The surface this binder covers is a mostly helical, largely hydrophobic patch on a MarR family winged helix-turn-helix transcriptional regulator from Salinivibrio. The 71-residue minibinder lays its third helix across that patch, while its second helix meets a more polar area alongside. All structures and outcomes here are computed predictions, not laboratory measurements.

Target: MEPFPSAACQAFKKQILAFRALVSQEFHPVQMMIFLDVINQPKGTVTASYVQHAYGVSQVSASRHCRALTKRVNANRAGHDLCYWQLDDYDFRTKVLVLTEKGEQVAEEMRQHFSR

Starting binder: MTEEERKAEREADKAYEEAKKIYRKTGSIRAVRFFFIKVRAGASPVLKKFLFIAAFHLLIRITFGDPNLNN

Each round tests one mutation against the parent sequence, meaning the best design so far.

## Round 1: H57N

H57N is predicted to boost binding. In the binder's third helix, His57 rests against target Ala8 and Ala11 and hydrogen bonds to Gln15. Asn57 trades these contacts for a hydrogen bond to the Ala8 backbone, while binder Arg33 loses its packing against target Tyr55. The smaller amide may fit more comfortably beside the target helix. H57N joins the parent sequence.

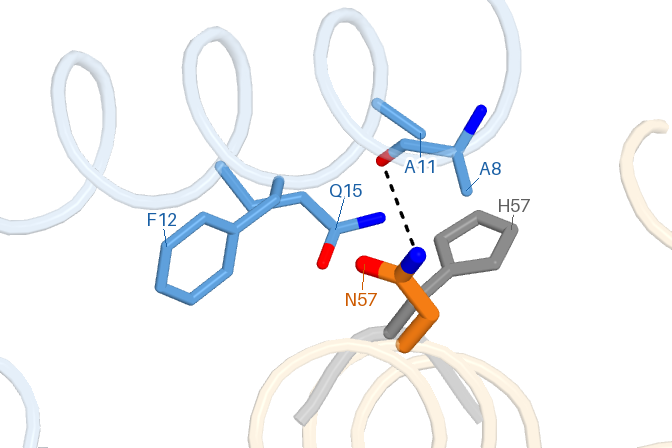
H57N, with the old side chain in gray, the new one in orange, and target Ala8, Ala11, Phe12 and Gln15 in blue. Throughout, dashed lines are the polar contacts of just the one model drawn; some don't hold up in repeat predictions, and the text doesn't count them.

## Round 2: E9K

Predicted binding diminishes sharply with E9K, which is discarded. Glu9, in the binder's first helix, only grazes target Cys9 in this parent sequence, though it hydrogen bonds to Ser6 in the starting design. The lysine variant cannot be placed reliably on the target. Charge reversal may be responsible, but such light contact does not explain so large a loss.

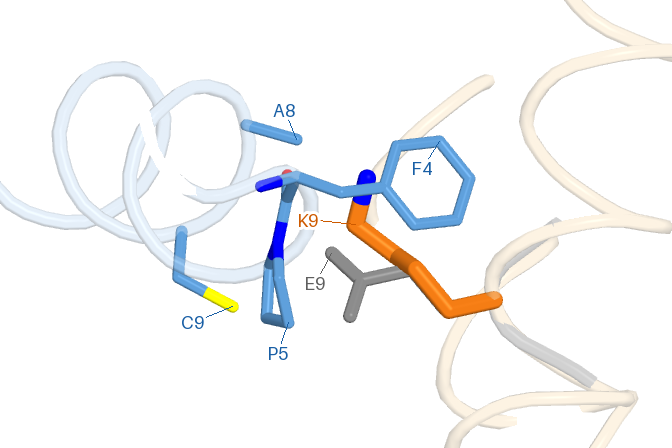
E9K overlaid on the earlier pose, near target Phe4, Pro5, Ala8 and Cys9.

## Round 3: F64K

F64K is predicted to diminish binding greatly. Binder Phe64, at the end of the third helix, nestles among target Phe19, Leu36, Ile39, Ala107, Met110, Arg111 and Phe114. With lysine, no convincing complex emerges, probably because this mostly oily pocket is a costly place to bury a charge. Phe64 stays.

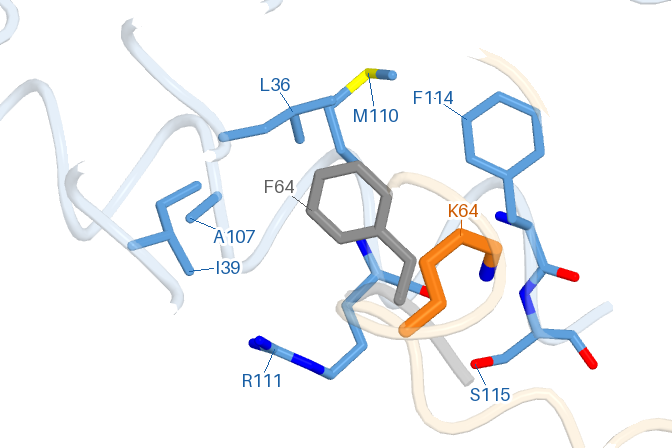
F64K superimposed on the earlier pose, with target residues including Leu36, Ile39, Met110 and Phe114.

## Round 4: D66E

With D66E, predicted binding is essentially unchanged. Asp66 sits in the loop after the binder's third helix and just brushes target Phe114. Glutamate keeps the charge and adds reach, but finds no lasting partner. The parent sequence keeps Asp66.

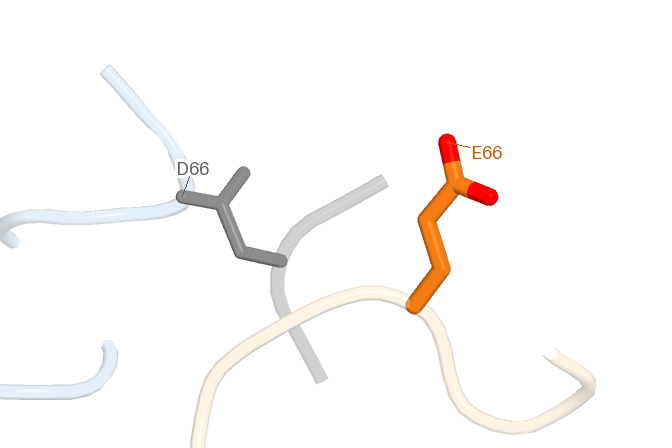
D66E, with the old binder overlaid on the new pose and no target residue close enough to draw.

## Round 5: N68Y

N68Y makes little difference to modelled binding and is not kept. Neither asparagine nor tyrosine holds a contact with the target from this binder loop position, so the added ring appears to have nothing to work with.

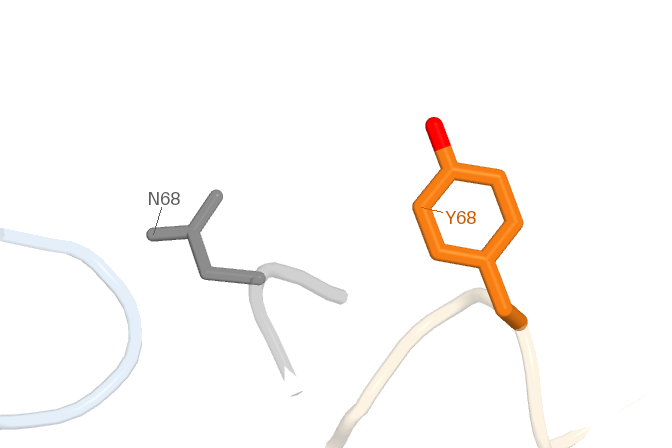
N68Y, with the old binder superimposed on the new pose and no target residue within drawing range.

## Round 6: I60Q

The mutation I60Q is expected to diminish binding severely. From the third helix, binder Ile60 presses against target Gln15, Phe19, Leu36 and Phe114. The glutamine variant has no dependable docked arrangement, plausibly because its amide would shed water without finding enough hydrogen bonds in return. Ile60 is retained.

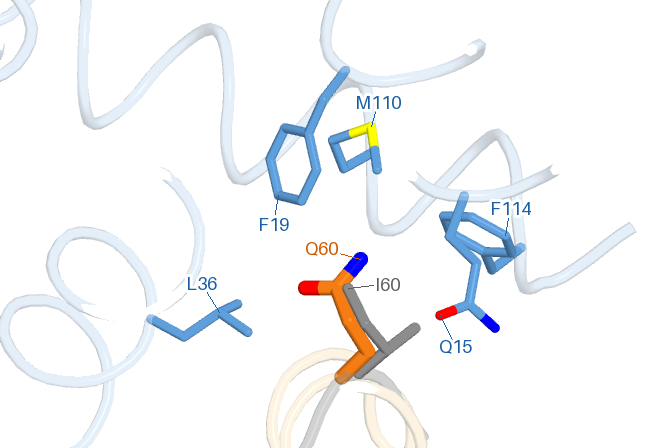
I60Q laid onto the earlier pose, among target Gln15, Phe19, Leu36, Met110 and Phe114.

## Round 7: I62L

A boost in binding is predicted for I62L. Neither isoleucine nor leucine at this third-helix position makes sustained contact with the target. Elsewhere, binder Arg30 now meets target Pro42, binder Ile37 reaches target Tyr50, and binder Asn57 adds a hydrogen bond to the backbone of target Phe12.

Leucine generally suits helices better than isoleucine does, so the benefit may come indirectly, through how the binder's helices settle. The parent sequence now carries H57N/I62L.

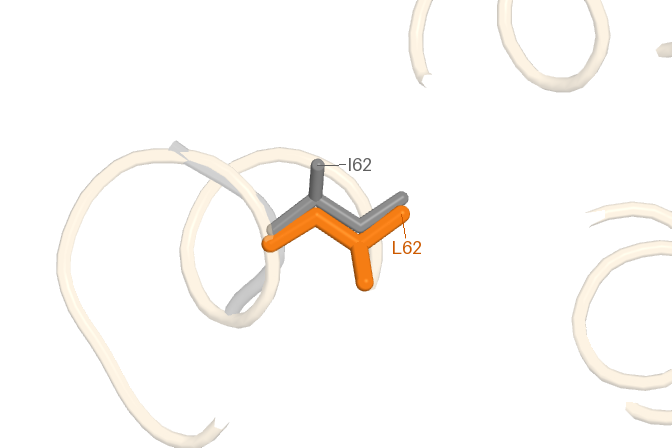
I62L, with no target residue near enough to show.

## Round 8: I60V

Predicted binding holds about level with I60V. The shorter valine still touches target Gln15 and Phe114 but no longer reaches Phe19 or Leu36, and binder Asn57 gains packing against target Phe12. Together with the glutamine result, this suggests that being nonpolar matters more here than exact size. Valine is not carried forward.

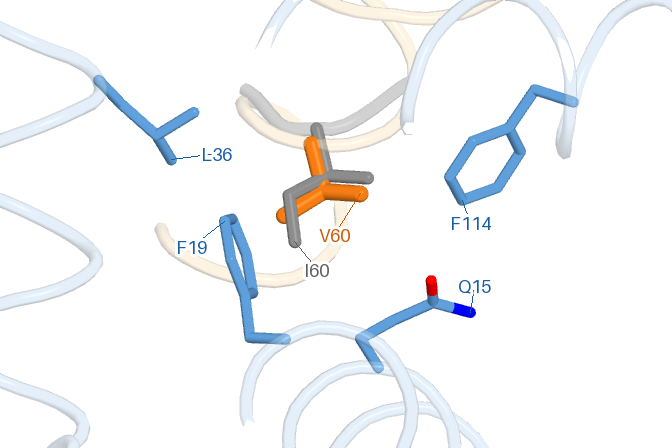
I60V beside target Gln15, Phe19, Leu36 and Phe114.

## Round 9: F64Y

F64Y greatly diminishes predicted binding. Tyrosine adds only a hydroxyl to the ring lodged among target Phe19, Leu36, Met110 and their neighbors, yet the binder's placement becomes uncertain. As with lysine, the pocket seems to reject a polar group, and it may also lack the room. Phe64 remains.

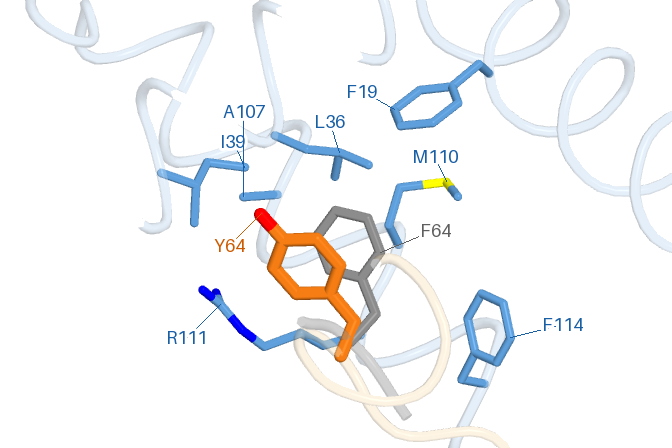
F64Y overlaid on the earlier pose, with target residues including Phe19, Leu36, Ala107, Met110 and Phe114.

## Round 10: R40Q

R40Q is predicted to leave binding much as it is. On the binder's second helix, Arg40 lies against target Tyr55 and hydrogen bonds to its backbone, whereas glutamine merely skims Ala54. Those arginine contacts look dispensable, perhaps because water can replace them. With nothing gained, Arg40 stays.

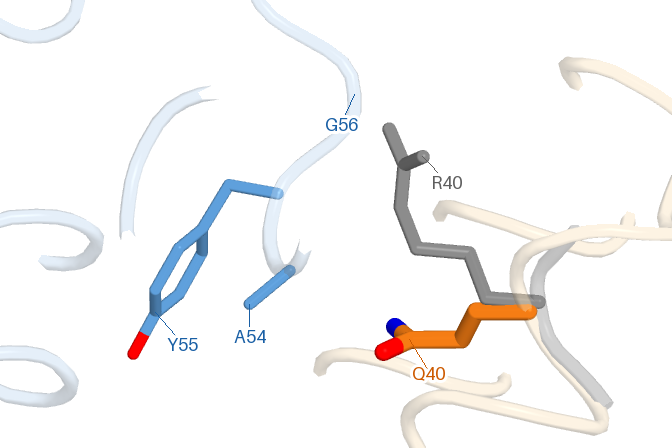
R40Q near target Ala54, Tyr55 and Gly56.

## Round 11: F56Y

Binding is predicted to diminish steeply with F56Y, and the mutation is dropped. Binder Phe56, in the third helix, sits against target Phe12, Gln15, Phe19, Met32 and Met33. Tyrosine yields no trustworthy bound structure, likely because its hydroxyl is poorly accommodated among these mostly nonpolar side chains.

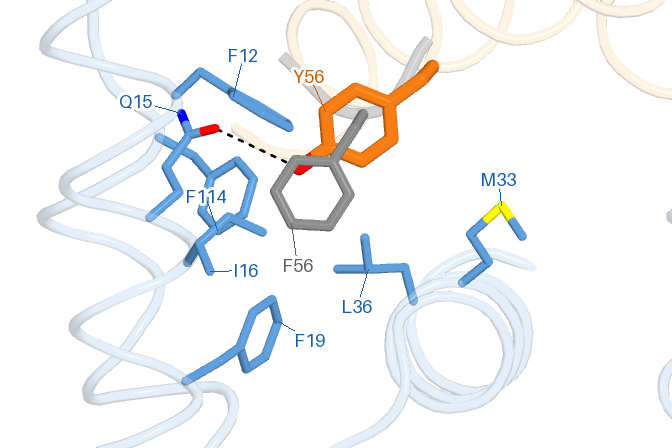
F56Y with target residues including Phe12, Ile16, Phe19 and Met33.

## Round 12: F56L

F56L comes out roughly neutral for predicted binding. Leucine keeps target Phe12, Met32 and Met33, loses Gln15 and Phe19, and picks up Pro29. Other contacts shift both ways: binder Arg33 gains target Met33, for example, while binder Phe52 loses target Phe12. The site apparently needs a hydrophobic side chain but not necessarily a ring. The parent sequence keeps Phe56.

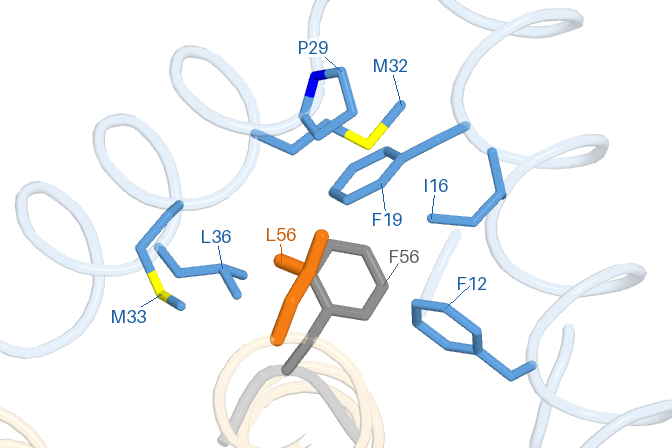
F56L with target residues including Phe12, Pro29, Met32 and Met33.

## Round 13: I37K

I37K is predicted to diminish binding. Ile37, on the binder's second helix, leans on target Tyr50 and Ala54. Lysine makes no stable contact, and binder Arg33 also loses its packing against target Asp37. A charged side chain seems a poor cover for this small nonpolar patch, and Ile37 is kept.

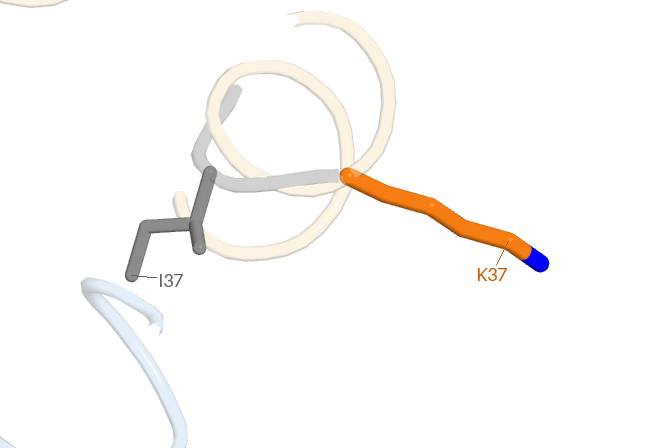
I37K, with the old binder laid onto the new pose and no target residue close enough to appear.

## Round 14: R33Y

Modelled binding diminishes with R33Y, so it is set aside. From the second helix, binder Arg33 forms a salt bridge with target Asp37 and a hydrogen bond to Tyr55. Tyrosine still touches Asp37, but bonds instead to the backbones of Leu36 and Asp37. Binder Ile37 also loses target Tyr50, and binder Phe52 loses target Tyr55. The new hydrogen bonds apparently cannot make up for the lost charge pair and packing.

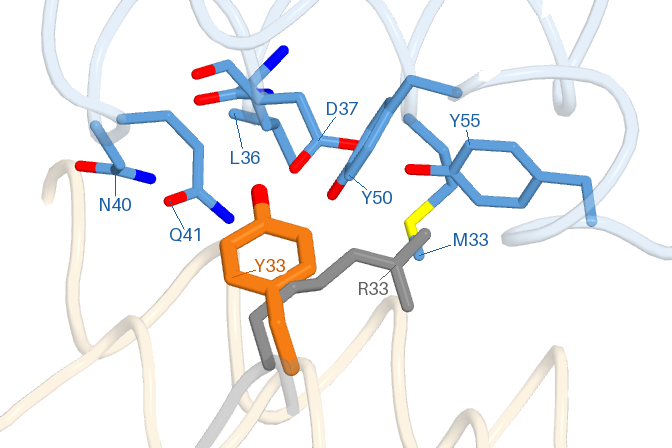
R33Y with target residues including Leu36, Asp37, Tyr50 and Tyr55.

## Round 15: N57D

N57D is expected to diminish binding strongly. Binder Asn57 hydrogen bonds to the backbones of target Ala8 and Phe12, while aspartate rests on Ala8 and bonds to Gln15. Among other shifts, binder Thr63 loses target Ile39. Aspartate has nearly the same shape but cannot donate a hydrogen bond, and its charge is probably costly so close to the target helix. Asn57 stays.

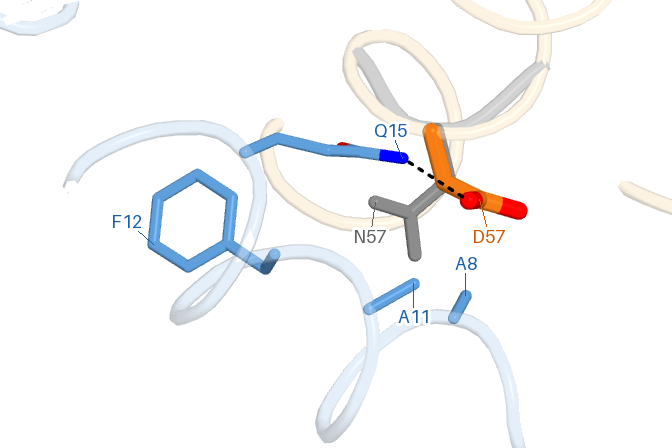
N57D beside target Ala8, Ala11, Phe12 and Gln15.

## Round 16: G65M

No real change in binding is predicted for G65M. Gly65, just past the binder's third helix, has only glancing contact with target Phe114, and methionine settles against that ring. Binder Arg33 gains packing with target Tyr55, but binder Asn57 loses its bond to target Phe12 and binder Thr63 loses target Ile39. The gains and losses may cancel, and glycine remains.

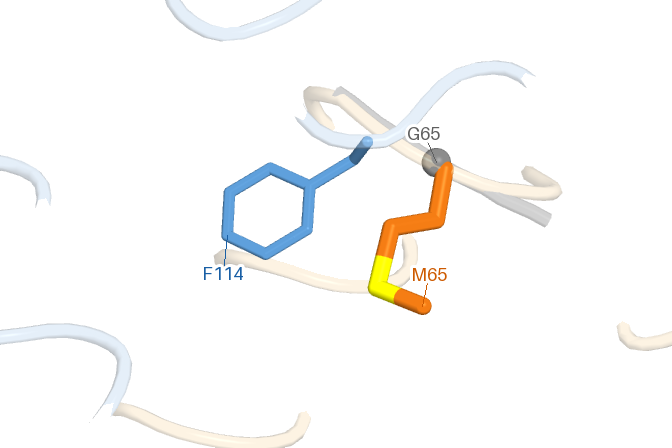
G65M next to target Phe114.

## Round 17: N57H

N57H, which restores the starting residue, is predicted to diminish binding. Histidine touches target Phe4, Ala8 and Phe12 and keeps the backbone bond to Ala8, but not the one to Phe12. Binder Glu9 also loses its bond to target Ser6 and lies near the like-charged target Glu2. As in round 1, the compact amide seems the better fit, even though the ring adds packing. Asn57 is retained.

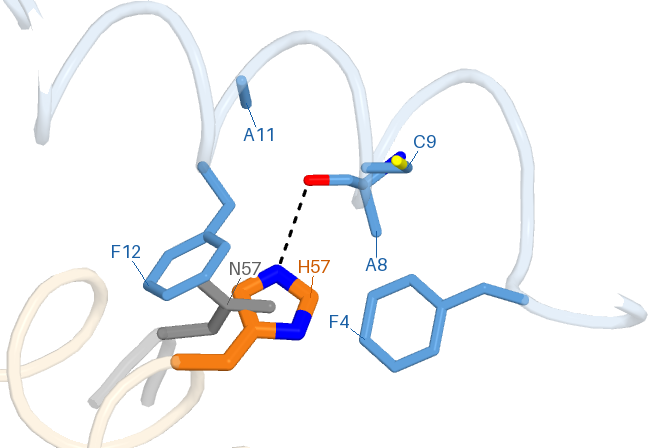
N57H near target Phe4, Ala8, Cys9, Ala11 and Phe12.

## Round 18: L59G

L59G diminishes predicted binding by a wide margin. Binder Leu59 makes only faint contact with target Met33 and Leu36, yet the glycine variant has no well-defined position on the target. The contacts alone do not account for this. Glycine may destabilize the third helix or leave a gap in the binder's own packing. Leu59 stays.

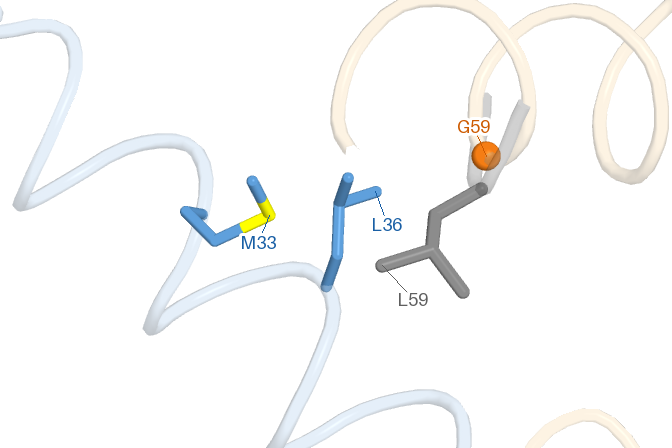
L59G superimposed on the earlier pose, beside target Met33 and Leu36.

## Round 19: I37M

With I37M, binding is predicted to stay about the same. Methionine covers target Tyr50 and Ala54 as isoleucine does, and binder Arg33 gains packing against target Tyr55. Compared with lysine in round 13, this points to a preference for nonpolar side chains with some freedom in shape. The mutation is not adopted.

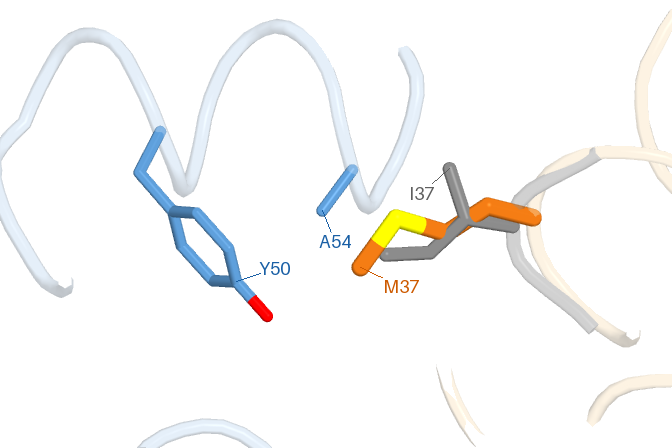
I37M beside target Tyr50 and Ala54.

## What this target wants

The best design overall is H57N/I62L, which is predicted to bind far better than the starting binder and has a confidently modelled interface.

Final binder: MTEEERKAEREADKAYEEAKKIYRKTGSIRAVRFFFIKVRAGASPVLKKFLFIAAFNLLIRLTFGDPNLNN

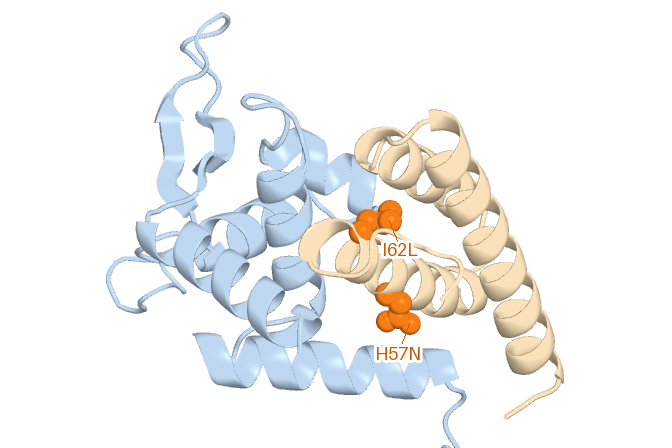
The final complex, with the target in pale blue, the binder in pale orange, and the H57N/I62L side chains as orange spheres.

The predictions favor a helix that presents a hydrophobic face, here binder Phe52, Ile53, Phe56, Ile60 and Phe64, to the surface around target Phe12, Phe19, Met33, Leu36 and Phe114. Leucine is tolerated at binder position 56 and valine at 60, while phenylalanine is the best residue tried at 64. Binder Phe52, Ile53 and Thr63, which hydrogen bonds to target Asn40, are never varied, so their preferences are unknown.

Around that core, the predictions favor a small neutral amide at binder position 57 to bond with the target backbone, arginine at 33 to pair with target Asp37, and a nonpolar side chain at binder position 37. Leucine is preferred to isoleucine at 62, despite making no lasting target contact. The changes tried at binder positions 40, 65, 66 and 68 matter little.

The changes to avoid in the binder, by these predictions, are polar or charged groups at 56, 60 and 64, even a single added hydroxyl, along with aspartate at 57, lysine at 9 or 37, and glycine at 59.